# Designing a minibinder against a DUF6950 protein

The starting design is a 77-residue minibinder that lays two helices across a DUF6950 domain-containing protein from Rhodobacterales. All structures and binding effects described here are computed predictions, not laboratory measurements.

Target sequence: MTIAPERRPDWRERLRTYVLSNLSVPFRPGQHDCALFVAGAVREMTGHDFGKGWRGKYRSIKAGEALAQERGYDDHEAIFSRHLDPVEPSFARVGDVAAVETEAGTALGIVQGEAVYVLHVGGMAIVPREQMTRAYRV

Starting design: SPAARKAQFLQDQAARIDRLYDRLERLKPQGARAAAEMRRIRAKITRLERHLDWILTLDPDAFVRYMRTGEHLAVLR

On the binder's first helix, Leu10, Gln11 and Ala14 rest against target Glu13, Pro9 and Trp11, respectively. Further along, binder Asp18, Tyr21, Asp22 and Glu25 surround target Arg93, while binder Leu24, Glu25 and Lys28 meet target Phe91. The second helix reaches target Ser90, Phe91, Glu114, Arg12, Glu13 and Arg16. Each step makes swaps in the working design, the best predicted binder so far.

## Step 1: A7R and K28S

Problem: On the first helix, Ala7 grazes target Glu13, while Lys28 meets target Phe91 and forms a salt bridge with target Glu88. What do A7R and K28S do together?

Solution: The pair is computed to be favorable and enters the working design. Arg7 still only grazes the target, and Ser28 keeps the Phe91 contact without the bridge. Target Phe91 also gains binder Tyr21 as a partner and loses binder Met38. This repacking may help, but neither swap can be credited alone.

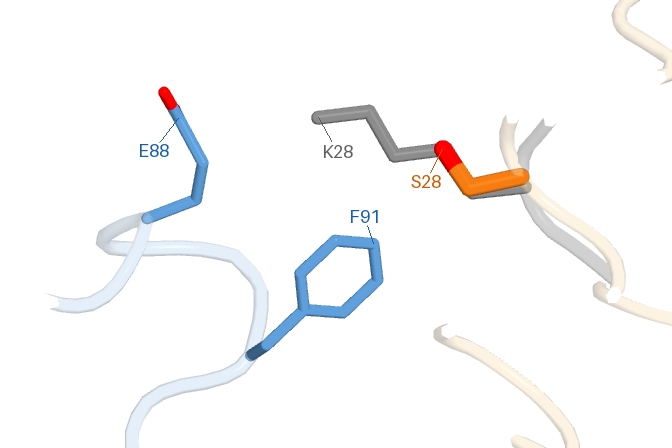
K28S beside target Glu88 and Phe91, with the old side chain gray, the new one orange and target residues blue. In every panel, a dashed line is a polar contact in that particular model; the discussion ignores those that don't recur across predictions.

## Step 2: I17W and L52E

Problem: Target Arg12 is brushed by the first helix's Ile17 and packed against the second helix's Leu52. How do I17W and L52E fare?

Solution: They are predicted to be very harmful, and the binder cannot be placed reliably. Tryptophan's bulk or the loss of leucine's nonpolar surface could be responsible.

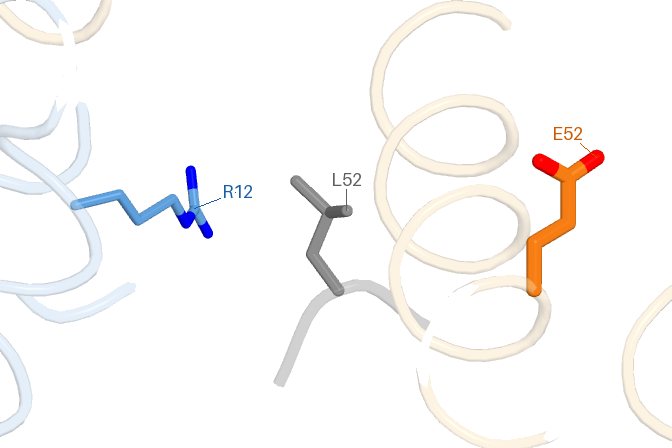
L52E near target Arg12, overlaid on the earlier pose.

## Step 3: D22E and E49S

Problem: Asp22 pairs with target Arg93, and Glu49 on the second helix skims target Arg12, Val94 and Gly113. What follows from D22E with E49S?

Solution: The result is a far poorer predicted binder with no dependable pose. A longer acid may misalign the salt bridge, or Glu49 may matter more than its light contacts suggest.

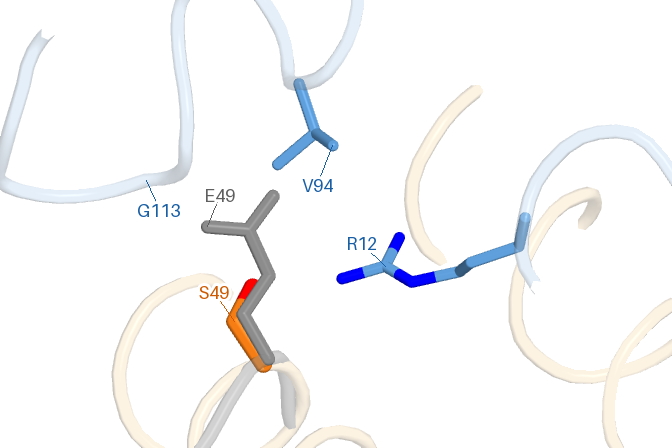
E49S near target Arg12, Val94 and Gly113, overlaid on the earlier pose.

## Step 4: R7N and E25F

Problem: Arg7 just reaches target Glu13, while Glu25 lies against target Phe91 and pairs with target Arg93. What about R7N with E25F?

Solution: The combination is computed to be strongly unfavorable, leaving the binder's position uncertain. Phenylalanine cannot form a salt bridge, a plausible cost, though R7N may contribute.

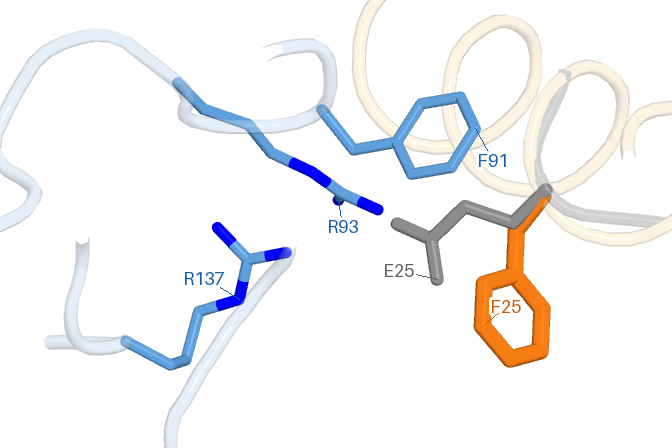
E25F near target Phe91, Arg93 and Arg137, overlaid on the earlier pose.

## Step 5: E49Y

Problem: Glu49 makes only glancing contact with target Arg12, Val94 and Gly113. What happens when E49Y puts a ring there?

Solution: This swap is predicted to be severely damaging, and no convincing complex emerges. The light contacts do not explain it; perhaps space is tight, or negative charge near target Arg12 matters.

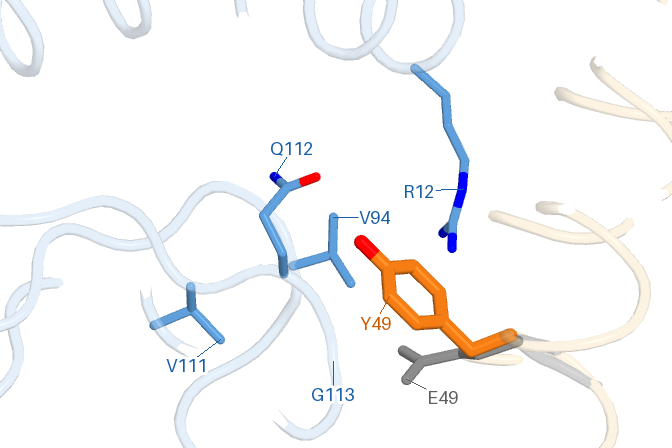
E49Y near target Arg12, Val94, Val111, Gln112 and Gly113, overlaid on the earlier pose.

## Step 6: R42Q and L52Q

Problem: On the second helix, Arg42 hydrogen-bonds to the backbone of target Ser90, and Leu52 leans on target Arg12. What comes of R42Q and L52Q?

Solution: Together they make a much poorer predicted binder. Gln42 has no lasting target contact, while Gln52 still meets target Arg12. Both the missing hydrogen bond and the more polar packing surface may carry a cost.

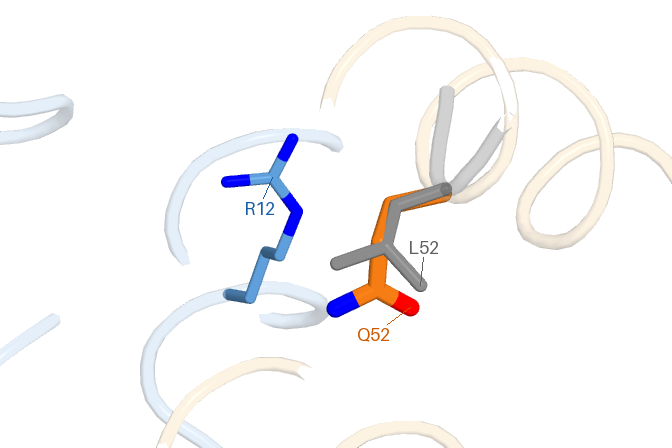
L52Q beside target Arg12.

## Step 7: R42Q

Problem: How does R42Q fare alone, replacing the arginine bonded to target Ser90?

Solution: It is predicted to be harmful, though less so than the pair. Gln42 only brushes target Ser90, probably being too short to hold the bond. The comparison suggests that L52Q adds harm in step 6.

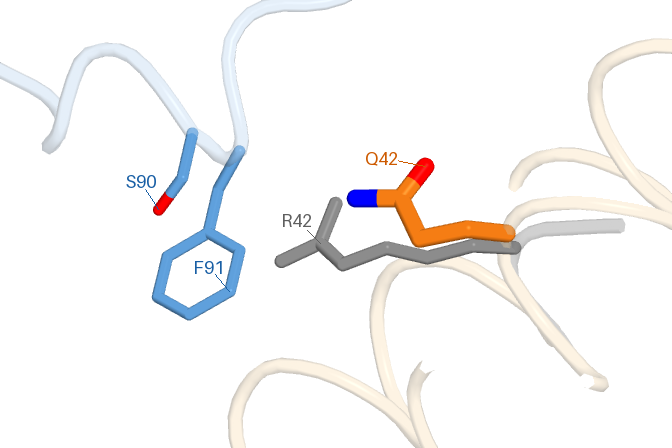
R42Q beside target Ser90 and Phe91.

## Step 8: K6S and R42E

Problem: Lys6, early in the first helix, grazes target Glu13, and Arg42 bonds to target Ser90. What is the effect of K6S with R42E?

Solution: The effect is computed to be highly unfavorable, with no trustworthy placement. Glutamate cannot donate a hydrogen bond to a backbone carbonyl, which may explain part of this joint result.

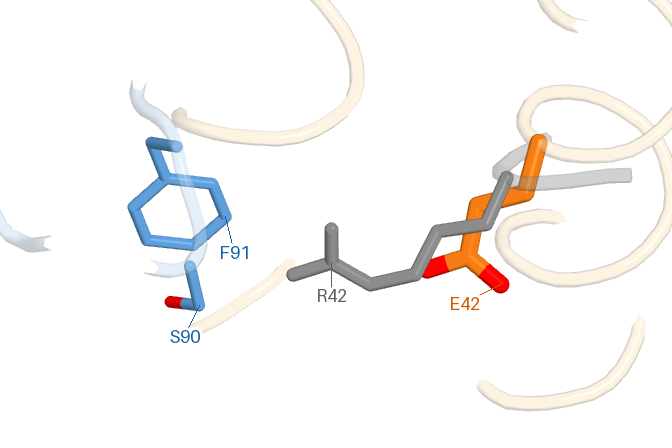
R42E beside target Ser90 and Phe91.

## Step 9: D22A and A32P

Problem: Asp22 forms a salt bridge with target Arg93, whereas Ala32 on the second helix has no regular target partner. What do D22A and A32P bring?

Solution: They yield a poorer predicted binder. Ala22 scarcely reaches target Arg93, and Pro32 finds no steady partner. The lost bridge is a likely cause, although proline may also strain the helix.

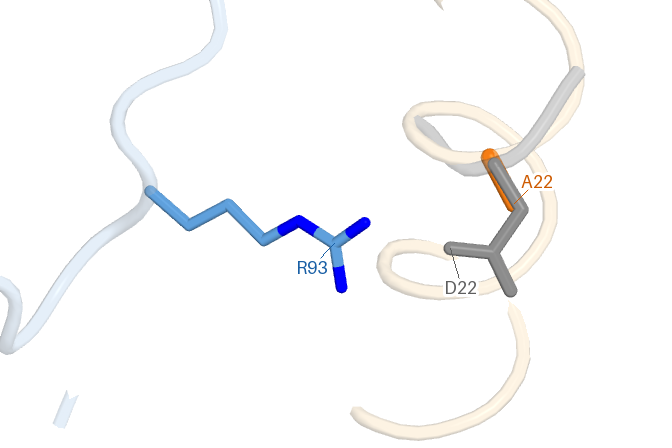
D22A beside target Arg93.

## Step 10: D18L and L56S

Problem: Asp18 pairs with target Arg93, and Leu56 on the second helix rests against target Glu13 and Arg16. How does the design respond to D18L and L56S?

Solution: The swaps are predicted to be very damaging, and the pose is unresolved. One removes a charge and the other a nonpolar surface, so either could be responsible.

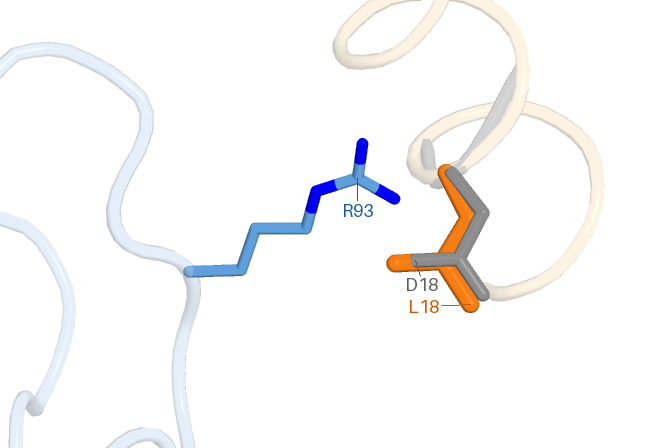
D18L near target Arg93, overlaid on the earlier pose.

## Step 11: K6N and Q11F

Problem: Lys6 skims target Glu13, and Gln11 sits against target Pro9. Where do K6N and Q11F lead?

Solution: They lead to a far poorer predicted binder that lacks a reliable pose. A rigid ring may fit badly beside target Pro9, but its effect cannot be separated from the loss of Lys6.

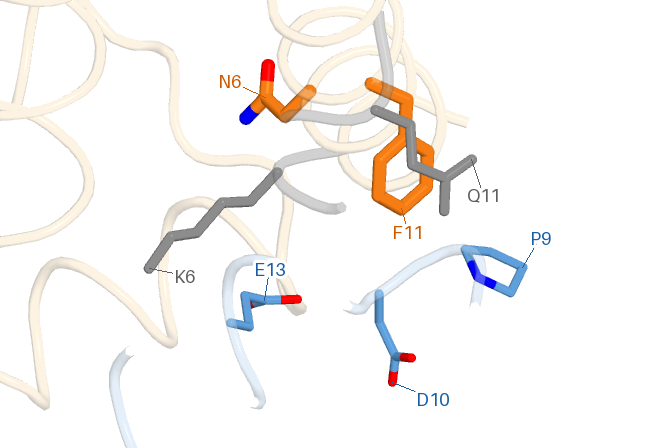
Q11F and K6N near target Pro9, Asp10 and Glu13, overlaid on the earlier pose.

## Step 12: L56K

Problem: Leu56 lies against oppositely charged target residues, Glu13 and Arg16. What does L56K do in this setting?

Solution: Lysine is predicted to be very harmful, and the complex becomes uncertain. Leucine probably suits the hydrocarbon stems of these side chains, whereas a positive charge may be repelled by target Arg12 and Arg16.

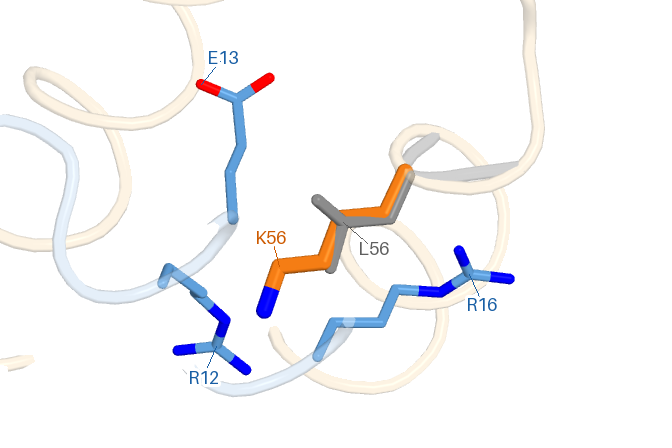
L56K near target Arg12, Glu13 and Arg16, overlaid on the earlier pose.

## Step 13: Q11V and R42Y

Problem: Gln11 meets target Pro9, and Arg42 bonds to the backbone of target Ser90. How do Q11V and R42Y compare?

Solution: This pair is computed to be strongly unfavorable. Val11 hardly reaches target Pro9, while Tyr42 keeps a hydrogen bond to target Ser90. That bond alone is apparently insufficient; thinner packing or the loss of arginine's charge may matter.

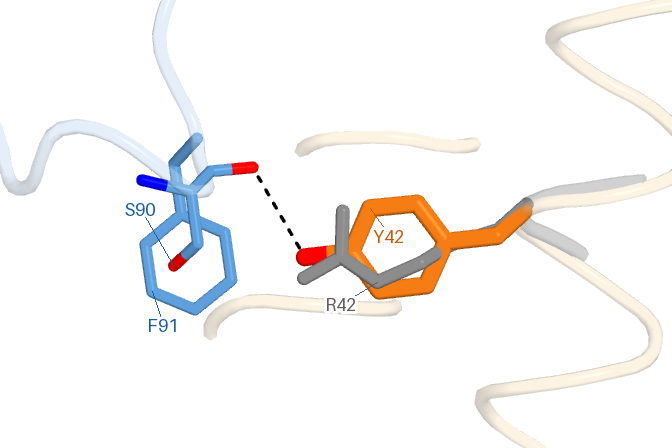
R42Y beside target Ser90 and Phe91.

## Step 14: R42W

Problem: What if R42W replaces the flexible arginine bonded to target Ser90 with a broad ring system?

Solution: A much poorer predicted binder results. Trp42 merely brushes target Ser90 and Arg129, and binder Tyr21 loses its packing against target Phe91. The bulk appears to cost both the bond and a neighboring contact.

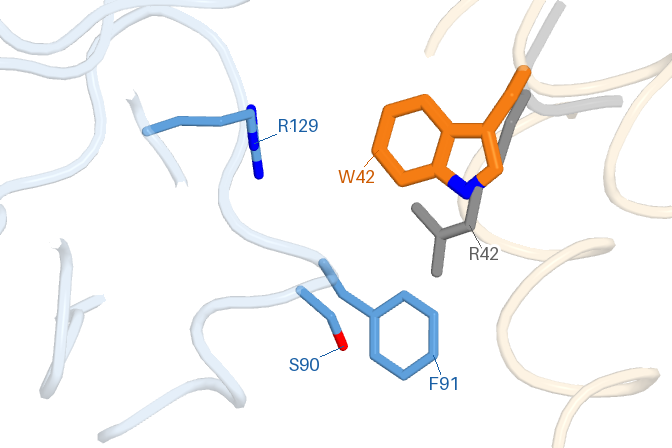
R42W beside target Ser90, Phe91 and Arg129.

## Step 15: E25Y

Problem: Glu25 combines packing against target Phe91 with a salt bridge to target Arg93. How does E25Y fare?

Solution: Tyrosine is predicted to be severely damaging. It still meets target Phe91, but the bridge disappears and binder Ser28 loses its hold on that ring. Aromatic contact seems a poor substitute for the charge.

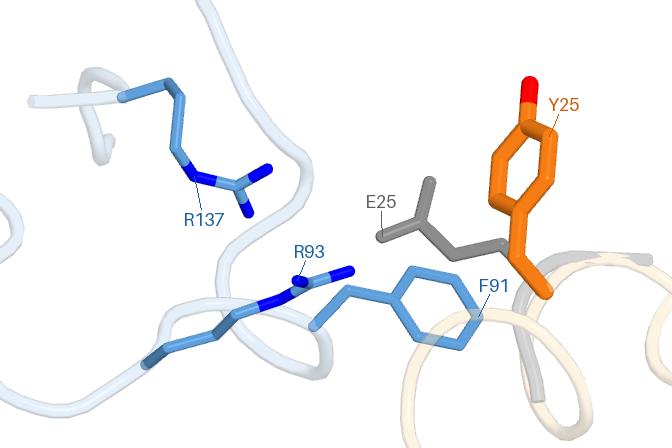
E25Y beside target Phe91, Arg93 and Arg137.

## Step 16: Y21F

Problem: Tyr21 lies against target Phe91 and Arg93. What happens when Y21F removes its hydroxyl?

Solution: The swap is predicted to be advantageous and joins the working design. Phe21 keeps both partners, so the contacts do not explain the gain. Possibly the ring packs as before without the cost of partly burying a polar group.

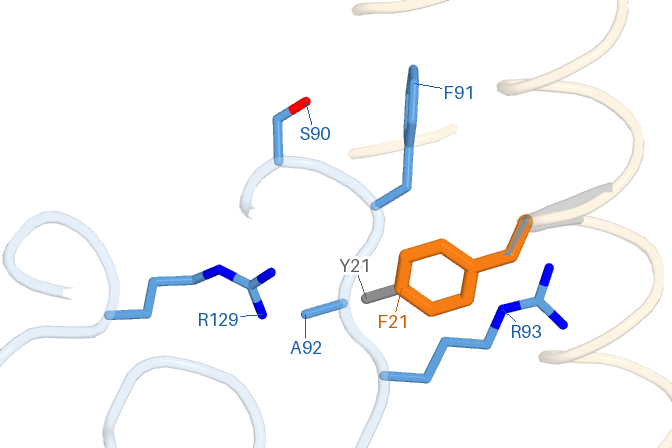
Y21F beside target Ser90, Phe91, Ala92, Arg93 and Arg129.

## Step 17: D22T

Problem: Asp22 pairs with target Arg93. What does the neutral but polar swap D22T do?

Solution: It is computed to be unfavorable. Thr22 only grazes target Arg93, as alanine does in step 9, which suggests that the salt bridge itself is useful.

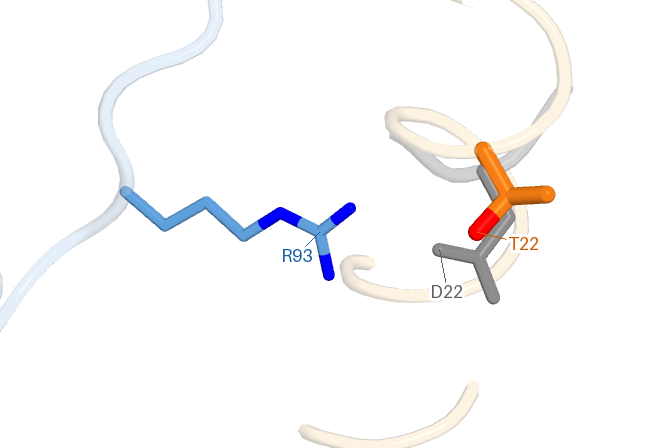
D22T beside target Arg93.

## Step 18: L10I and R50G

Problem: Leu10 rests on target Glu13, and Arg50 on the second helix forms a salt bridge with target Glu114. What results from L10I with R50G?

Solution: The pair is predicted to be tolerated, with little change, and is not carried forward. Ile10 packs against both target Arg12 and Glu13, while Gly50 makes no steady contact. The bridge may be dispensable, or the added packing may offset its loss.

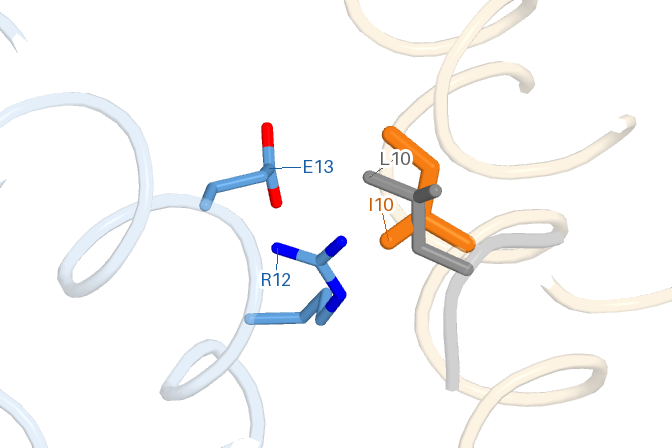
L10I beside target Arg12 and Glu13.

## Step 19: E25I

Problem: In the working design, Glu25 touches target Phe91 and bridges to both target Arg93 and Arg137. What does E25I do?

Solution: Isoleucine is predicted to be very harmful, and no clear pose remains. As with phenylalanine and tyrosine here, the likely problem is the missing negative charge.

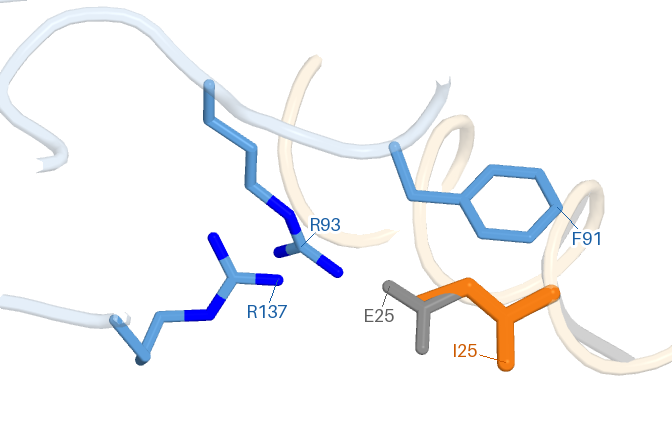
E25I near target Phe91, Arg93 and Arg137, overlaid on the earlier pose.

## What this target wants

The best design carries A7R, Y21F and K28S. It is a far better predicted binder than the start, with a confidently modelled interface.

Final design: SPAARKRQFLQDQAARIDRLFDRLERLSPQGARAAAEMRRIRAKITRLERHLDWILTLDPDAFVRYMRTGEHLAVLR

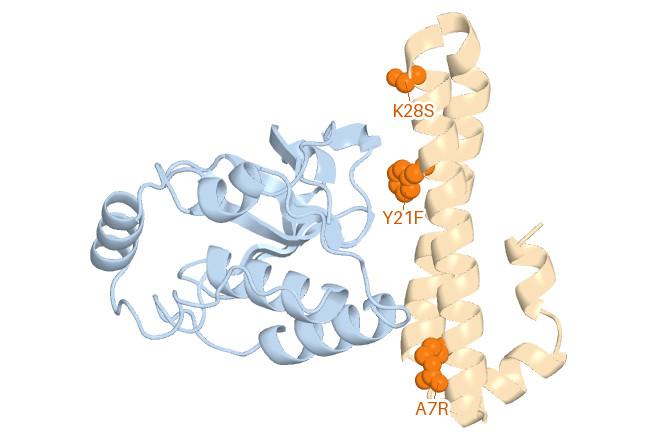
The final complex, with the target pale blue, the binder pale orange and side chains that differ from the start as orange spheres.

The predictions favor a first helix that surrounds target Arg93 with acids and covers target Phe91. Among the binder's acids, single swaps support Glu25 most strongly and Asp22 as well, while the evidence for Asp18 comes from a pair. Phenylalanine is preferred to tyrosine at binder position 21, with Leu24 and Ser28 also lining the target's ring. Binder Leu10, Gln11 and Ala14 supply packing further back along the helix.

On the second helix, the predictions favor Arg42 reaching the backbone of target Ser90, Glu49 left in place, and nonpolar leucines at positions 52 and 56. Binder Asp53 pairs with target Arg12 but is untested, and Arg50 can be given up, at least alongside L10I. The changes to avoid, by these predictions, are neutralizing the acids facing target Arg93, putting large rings at binder positions 25, 42 or 49, and replacing those two leucines with polar or charged side chains.